The target was a DUF1795 domain-containing protein.

Target sequence: MVEIYEDHGIRFQYPADWEMEVTDDGPVTTVSIQSPSGLAFAIVTMDETCPAPAEVADEALEAMREEYPTLDASPALETIASHGAAGHDVEFLSLDMTNSCEIRCFRTPRRTIFLFGQWSDLDSAENAAYFGDVKRSLSEMDS

Starting minibinder: MKTLLERLVELKKEYKELKKDPDDESNRYRAIMYFGAIIFLYFYIYNRSKDPEVREKAREIYHQ

Modelled complex:
Amino acid sequence: MVEIYEDHGIRFQYPADWEMEVTDDGPVTTVSIQSPSGLAFAIVTMDETCPAPAEVADEALEAMREEYPTLDASPALETIASHGAAGHDVEFLSLDMTNSCEIRCFRTPRRTIFLFGQWSDLDSAENAAYFGDVKRSLSEMDS
Amino acid sequence: MKTLLERLVELKKEYKELKKDPDDESNRYRAIMYFGAIIFLYFYIYNRSKDPEVREKAREIYHQ
Repeated sequence: MVEIYEDHGIRFQYPADWEMEVTDDGPVTTVSIQSPSGLAFAIVTMDETCPAPAEVADEALEAMREEYPTLDASPALETIASHGAAGHDVEFLSLDMTNSCEIRCFRTPRRTIFLFGQWSDLDSAENAAYFGDVKRSLSEMDS
Repeated sequence: MKTLLERLVELKKEYKELKKDPDDESNRYRAIMYFGAIIFLYFYIYNRSKDPEVREKAREIYHQ
């Protein structure tokens, strides 16, 4: 029931029935996954230029505030792949429903890892748990 | 392999197609998620690309 992404120094699992797309722009690689329902997606970015995690996370939040000025955000800190990840928990309204977003960012010696998950509160608790599973499965590969 | 900018162009086209039928509930939900991905690609290109022409093109595409 899961697929595995393994490249650019990281490995993580994602639901097998989700669509996955990889973009590669030199030092930056982005993996996007999208649920069949269209109610959830995630992005994992591997950036070999090693930008500061707090700066990337804050840039993401500011971009969301420009489009959703009334969003509700609170700071978040958690361990992902044995690294302290900084970020934000975000809620916003669109089409009279609440959408949730998690922004997480941490840095390894070789790259900065940015994670962004978004899902609708109309979905089941199982769909809301998908991003947690991605985060828990994420690990560094041997360089 | 697509660049980030090429993907942004692609997503903008798909987003515009979804918005042509705003009465379709499925299209409205998908548009919200496409817009999330568009926001991500735009901010990452605009804040992180070292090429000012790429940054400006991303800004132009995003605001179309």

Every structure and binding outcome here came from prediction rather than measurement.

The first variant introduced T3Y and M33T, and the predicted consequence was much weaker binding. Binder Met33 had lain against the target's Leu39, Ala40, Phe41, Gln118 and Trp119. In an altered pose, Thr33 met target Ala60, Ala63 and Met64 instead, while Tyr3 lost threonine's contact with target Asp25. A short, polar side chain probably covered the methionine's site poorly, though either mutation could have moved the binder. The starting design remained the template, the running best on which each variant was built.

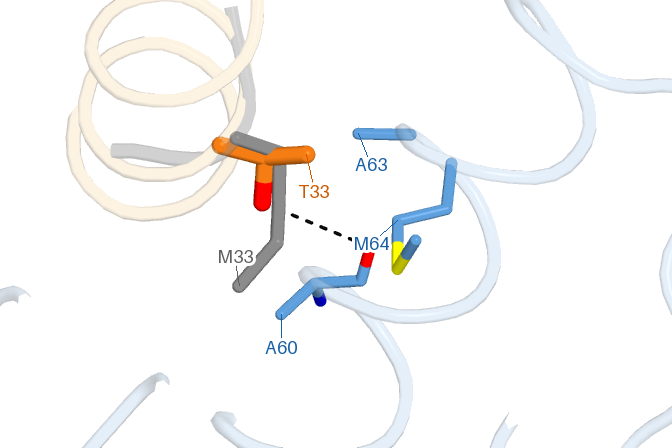
M33T by target Ala60, Ala63 and Met64, with the old binder overlaid on the new pose, the old side chain gray, the new one orange and target residues blue. The close-ups each come from a single predicted structure, whose polar contacts are dashed; the text counts only contacts that most of the models share.

With F40L and R48H, the binder was predicted to hold the target more avidly. Both positions lay on its second helix. Leu40 kept the phenylalanine's contacts with target Ile43 and Phe114, trading Thr30 for Phe116. His48 stayed against target Pro51 and replaced the arginine's salt bridge to Glu59 with a hydrogen bond. Binder Ile39 also reached target Met64, so the smaller leucine may have let the helix settle into this hydrophobic patch. Both mutations entered the template.

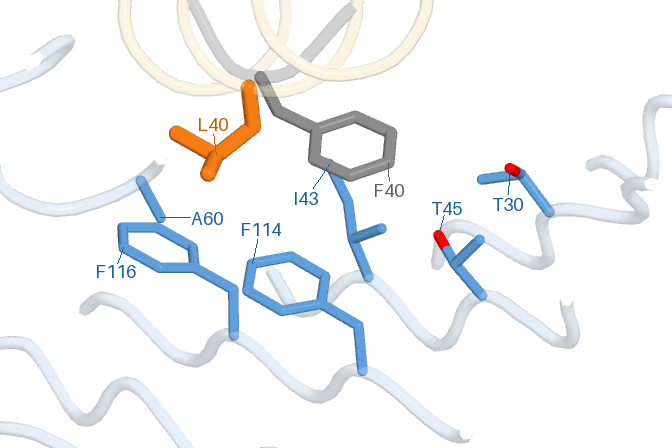
F40L among target Ile43, Phe114 and Phe116.

The effect of A37M and Y46K on computed binding was negative. Binder Ala37 had rested on target Phe41, but the pose changed and Met37 lay against target Glu67 and Tyr68. Position 46 made no steady contact as either residue. The methionine may have crowded the interface, or the lysine may have disturbed the binder's own packing. The pair was dropped.

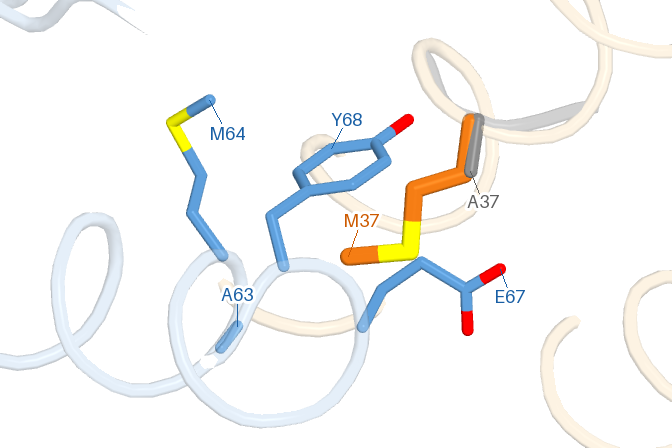
A37M by target Glu67 and Tyr68, with the old binder overlaid on the new pose.

The thing to know about Y29K, F35I and Y44F was that they greatly weakened the predicted interaction. No reliable pose emerged. In the template, Tyr29 had covered the target's hydrophobic Leu39, Met97 and Leu122, and Phe35 had met its Glu67 and Tyr68. Binder Tyr44 had touched target Val28, Thr45 and Val56 and hydrogen-bonded to Asp47. Putting a charge on the first patch and removing the hydroxyl from the last were both plausible costs. None was kept.

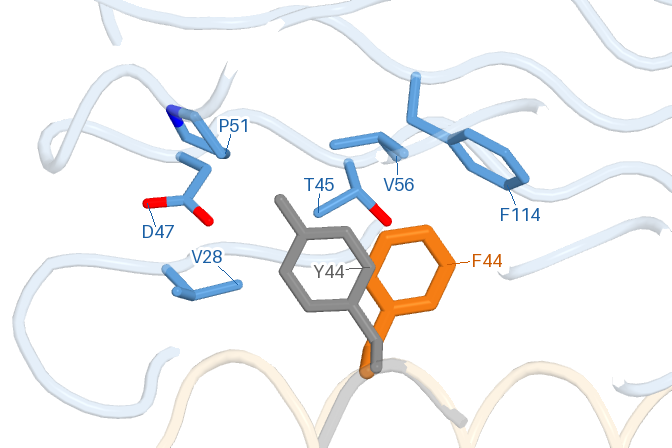
Y44F with target Val28, Thr45, Asp47 and Val56.

Combining F35G, L40I and F43N had the modelled consequence of roughly preserving binding. Gly35 gave up the contacts with target Glu67 and Tyr68, and Asn43 kept only Glu59 and Ala63, losing Val56, Ala60 and Phe114. Binder Ile40 retained leucine's partners and added target Ala60 and Met64, perhaps compensating. Neither aromatic ring appeared essential in this combination, but the template stayed as it was.

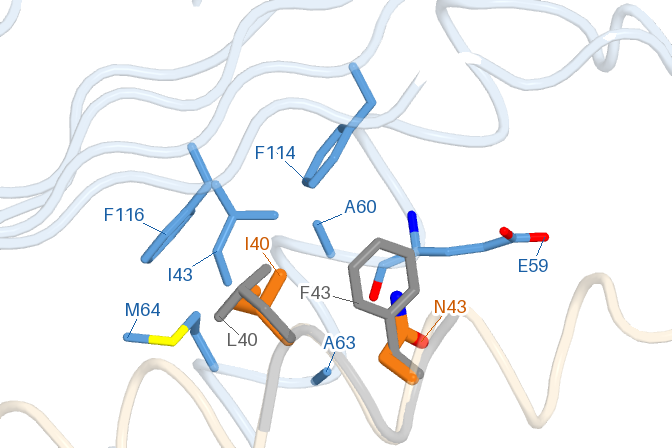
L40I and F43N by target Ile43, Glu59, Ala63, Met64 and Phe114.

With Y44R and H48R, the binder was expected to engage the target far less avidly. The model could not place it with confidence. Arg48 had been compatible with docking in the starting design, which directed suspicion at position 44. Although arginine might seem a natural partner for target Asp47, it probably could not reproduce the ring's packing on Val28 and Val56. The template was retained.

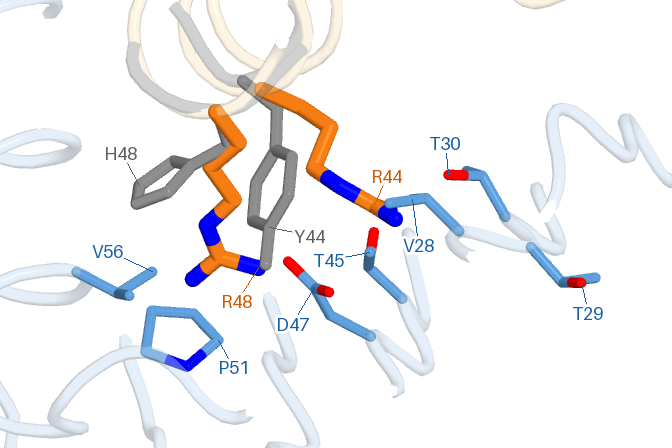
Y44R and H48R, overlaid on the earlier pose, near target Val28, Asp47, Pro51 and Val56.

The predicted effect of L4H, I32T and Y44E was strongly negative. The binder docked differently. Position 4 left target Asp25 and Val28, position 32 moved from target Ser94 and Leu95 to Ile43, Phe114 and Phe116, and Glu44 ended up on Leu95. In the original pose, the glutamate would have faced target Asp47 with a like charge, although the two other polar replacements may also have contributed. All three were discarded.

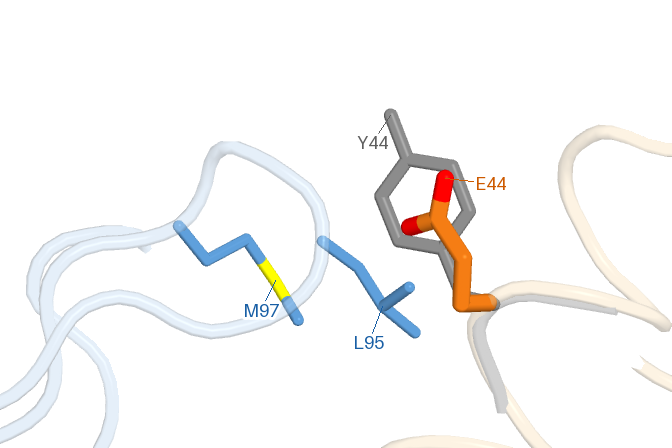
Y44E by target Leu95 and Met97, with the old binder overlaid on the new pose.

What mattered about T3H, Y34Q and Y44S was that they sharply weakened the modelled interaction. Binder Thr3 and Tyr34 had only brushed the target, and their replacements made no steady contact. In a new pose, Ser44 merely grazed target Leu39, Leu95 and Met97. Serine offered a hydroxyl without tyrosine's reach or flat surface, making it the likeliest cause, though not an isolated one. The template was unchanged.

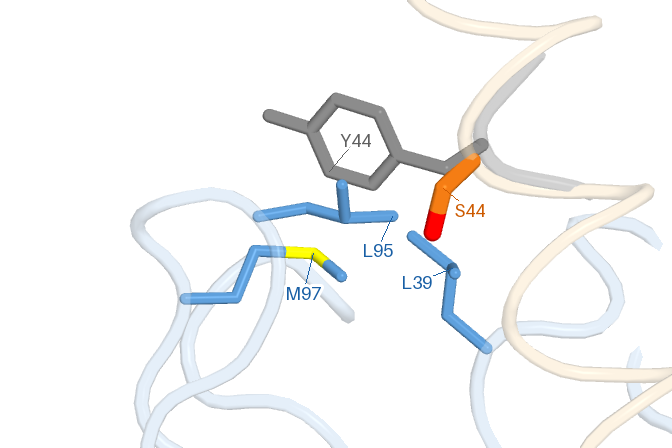
Y44S near target Leu39, Leu95 and Met97, with the old binder overlaid on the new pose.

For F43W and K50L, the computed consequence was much weaker binding. Binder Phe43 had sat against Val56, Glu59, Ala60 and Ala63 on a target helix, and against Phe114. Trp43 instead met the target's Leu39, Met97 and Leu122, while loop position 50 remained out of steady contact. Since a smaller asparagine had been tolerated, the indole may have been too bulky for the original site. Neither mutation was kept.

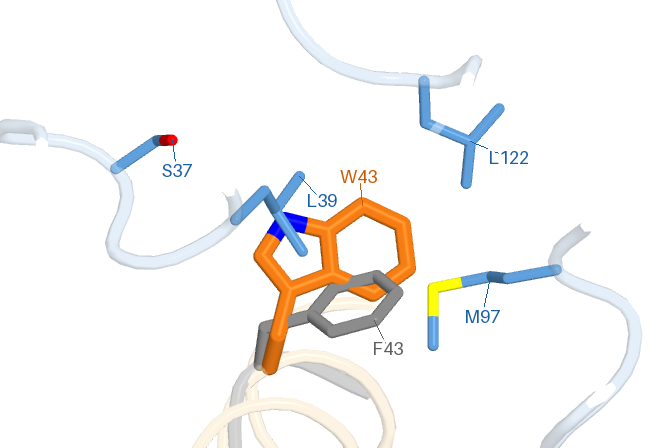
F43W by target Leu39, Met97 and Leu122, with the old binder overlaid on the new pose.

With R7S and M33I, the binder was predicted to grip the target far less well. Ser7, on the first helix, lost arginine's contacts with target Glu21 and Thr23. The pose changed, taking position 33 from target Gln34, Gly38 and Phe41 to Ala63, Met64, Glu67 and Phe116. This resembled the move seen with Thr33, suggesting that the site preferred flexible methionine to a beta-branched side chain, even a hydrophobic one. The pair was set aside.

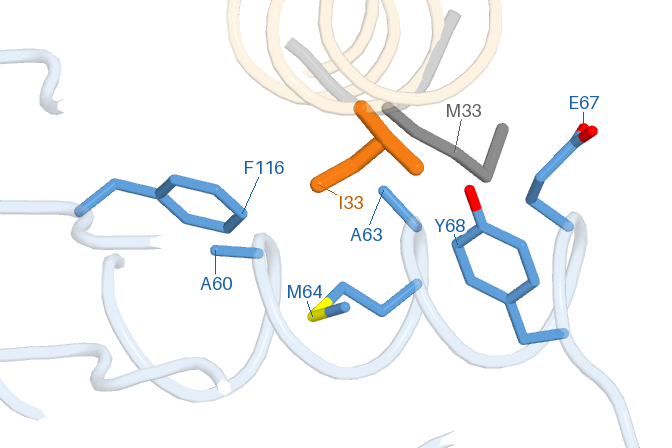
M33I by target Ala63, Met64, Glu67 and Phe116, with the old binder overlaid on the new pose.

The effect of P22L, N47K and K50R on predicted binding was positive. In a binder loop, Leu22 reached target Leu95, a hydrophobic contact that proline had not made. Lys47 touched target Glu59 as asparagine had, now with a complementary charge, although no salt bridge appeared. Arg50 made no steady contact. Binder Ile32 also gained a backbone hydrogen bond to target Gln118. The contributions could not be separated, and all three joined the template.

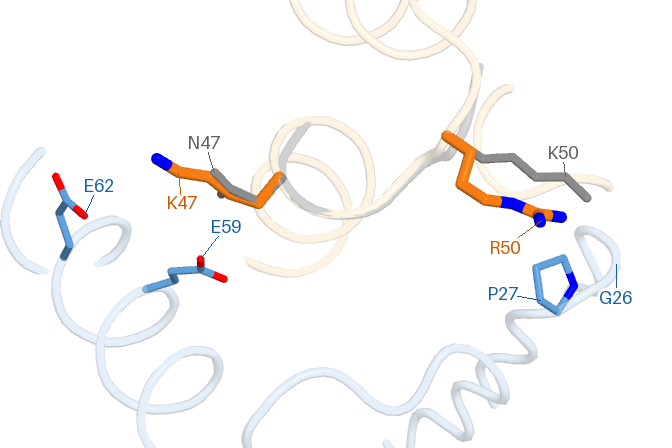
N47K and K50R with target Gly26, Pro27, Glu59 and Glu62.

The main point about R7W and K47N was that they severely weakened the computed interaction. No dependable pose was found. Earlier templates had docked with Asn47, so the reversion beside target Glu59 seemed insufficient to explain this. More likely, tryptophan was too bulky for the polar strand surface at target Glu21 and Thr23, where Arg7 had lain. Both were rejected.

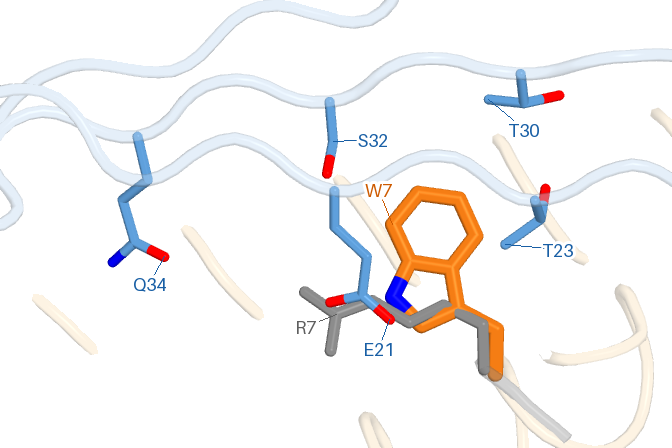
R7W near target Glu21, Thr23 and Gln34.

Pairing A37M with L40V had the predicted consequence of strengthening binding. Met37 kept alanine's contact with target Phe41 and extended to Ile43. Val40 held target Phe114 and Phe116 and regained Ile43, which leucine had lost in the latest template. Binder Arg7 also gained a hydrogen bond to target Gln34. Met37 had earlier accompanied a loss, so shrinking position 40, one helical turn away, may have made room for it. However, Y46K was also absent this time and the template had changed. Both mutations were carried forward.

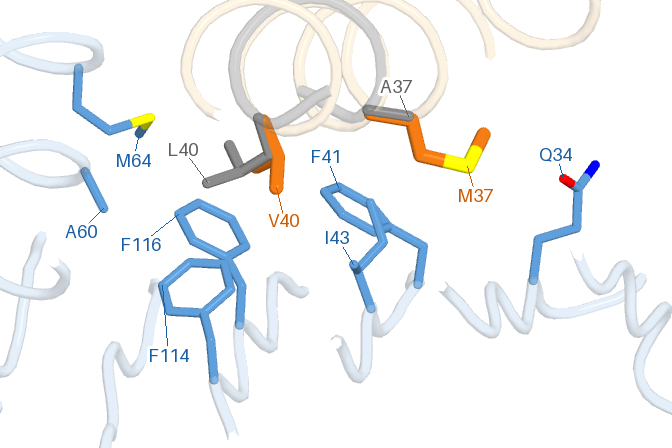
L40V and A37M against target Phe41, Ile43, Phe114 and Phe116.

With L4A, R7S and F35W, the binder was expected to bind about as before. Ala4 lost leucine's packing on target Thr23, Asp25 and Thr30 but kept the backbone hydrogen bond to Asp25. Ser7 hydrogen-bonded to target Glu21, and Trp35 to Glu67. Serine's acceptance here pointed to M33I as the likelier cause of their earlier joint loss. The template was not replaced.

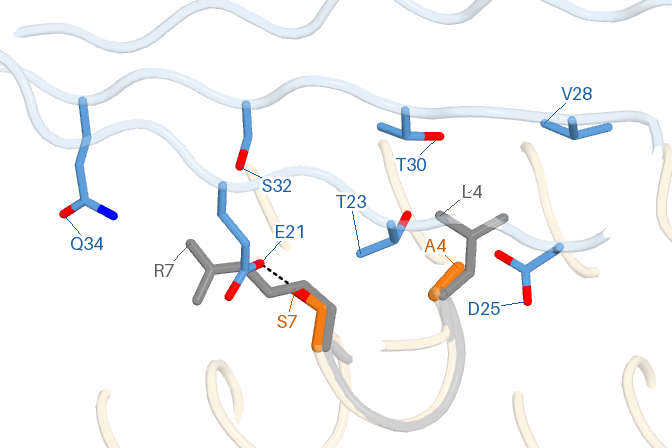
L4A and R7S by target Glu21, Thr23, Asp25 and Thr30.

The modelled effect of R30K and V40I was essentially neutral. Binder Arg30 had hydrogen-bonded to the backbone of target Pro36, whereas Lys30 only skimmed that loop. Ile40 touched the same target residues as valine, Ile43, Phe114 and Phe116, so the pocket apparently accepted an extra carbon. The template kept Arg30 and Val40.

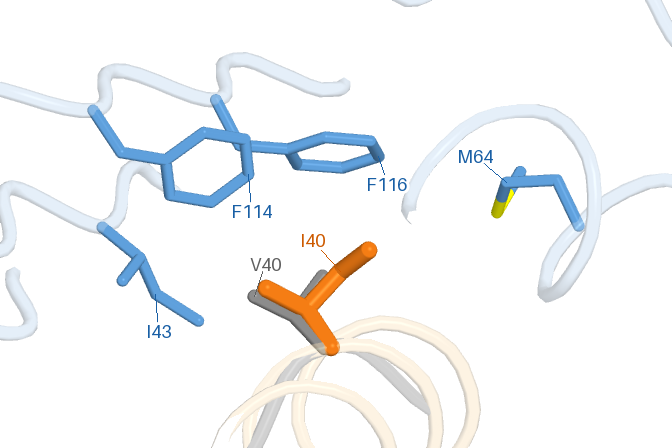
V40I among target Ile43, Met64, Phe114 and Phe116.

The thing to note about L4V and L22I was that they left the predicted interaction largely alone. Val4 lost target Thr23 and Thr30 but retained the backbone hydrogen bond to Asp25, which needed no particular side chain. Ile22 met target Leu95 just as leucine had. These conservative swaps were not adopted.

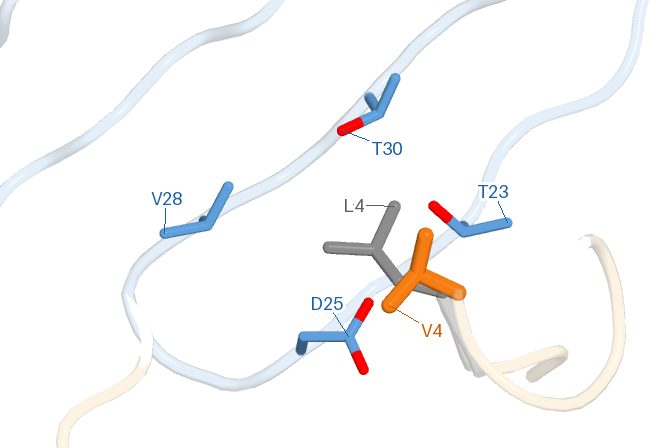
L4V by target Thr23, Asp25 and Thr30.

For E25N and V40A, the predicted consequence was far weaker binding. The pose changed, and Ala40 touched target Phe41 instead of Ile43, Phe114 and Phe116. Binder position 25 was marginal throughout, brushing target Met97 before and Thr49 and Pro51 afterward. Alanine was probably too small to fill the pocket, although E25N was not tested separately. The template stood.

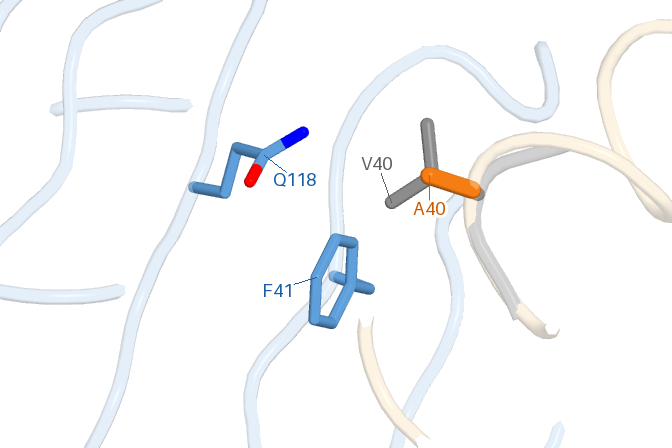
V40A by target Phe41 and Gln118, with the old binder overlaid on the new pose.

The best design overall was the template established by A37M and L40V. Relative to the start it carried P22L, A37M, F40V, N47K, R48H and K50R, and it was predicted to bind far better, with a confidently modelled interface.

Final sequence: MKTLLERLVELKKEYKELKKDLDDESNRYRAIMYFGMIIVLYFYIYKHSRDPEVREKAREIYHQ

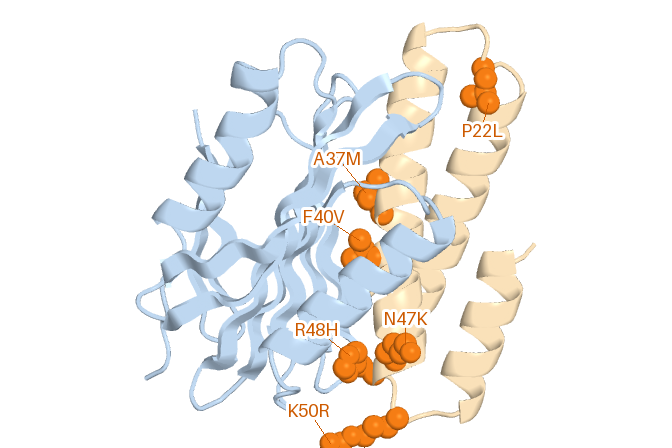
The final complex, with the target pale blue, the binder pale orange and side chains that differ from the start as orange spheres.

The predictions favored a binder whose second helix laid well-sized hydrophobic side chains across the target's strands and adjoining helix. At binder position 40, they favored valine, isoleucine or leucine against target Ile43, Phe114 and Phe116, with Val40 accompanied by Met37 on target Phe41 and Ile43. They also favored keeping Met33 by target Phe41, and Tyr44 for its packing and hydrogen bond to target Asp47. Every variant that replaced either fared much worse, though always alongside other mutations.

Around this core, the preferred designs had Tyr29 on target Leu39, Met97 and Leu122, leucine or isoleucine at 22 on target Leu95, and Lys47 and His48 beside target Glu59. Backbone hydrogen bonds from binder positions 2 and 4 held target Asp24 and Asp25. Binder position 35 accepted glycine or tryptophan, and positions 4, 7 and 43 accepted smaller residues. On the same combined evidence, the predictions argued against tryptophan at 7 or 43, beta-branching at 33, alanine at 40, and charged residues in place of Tyr29 or Tyr44.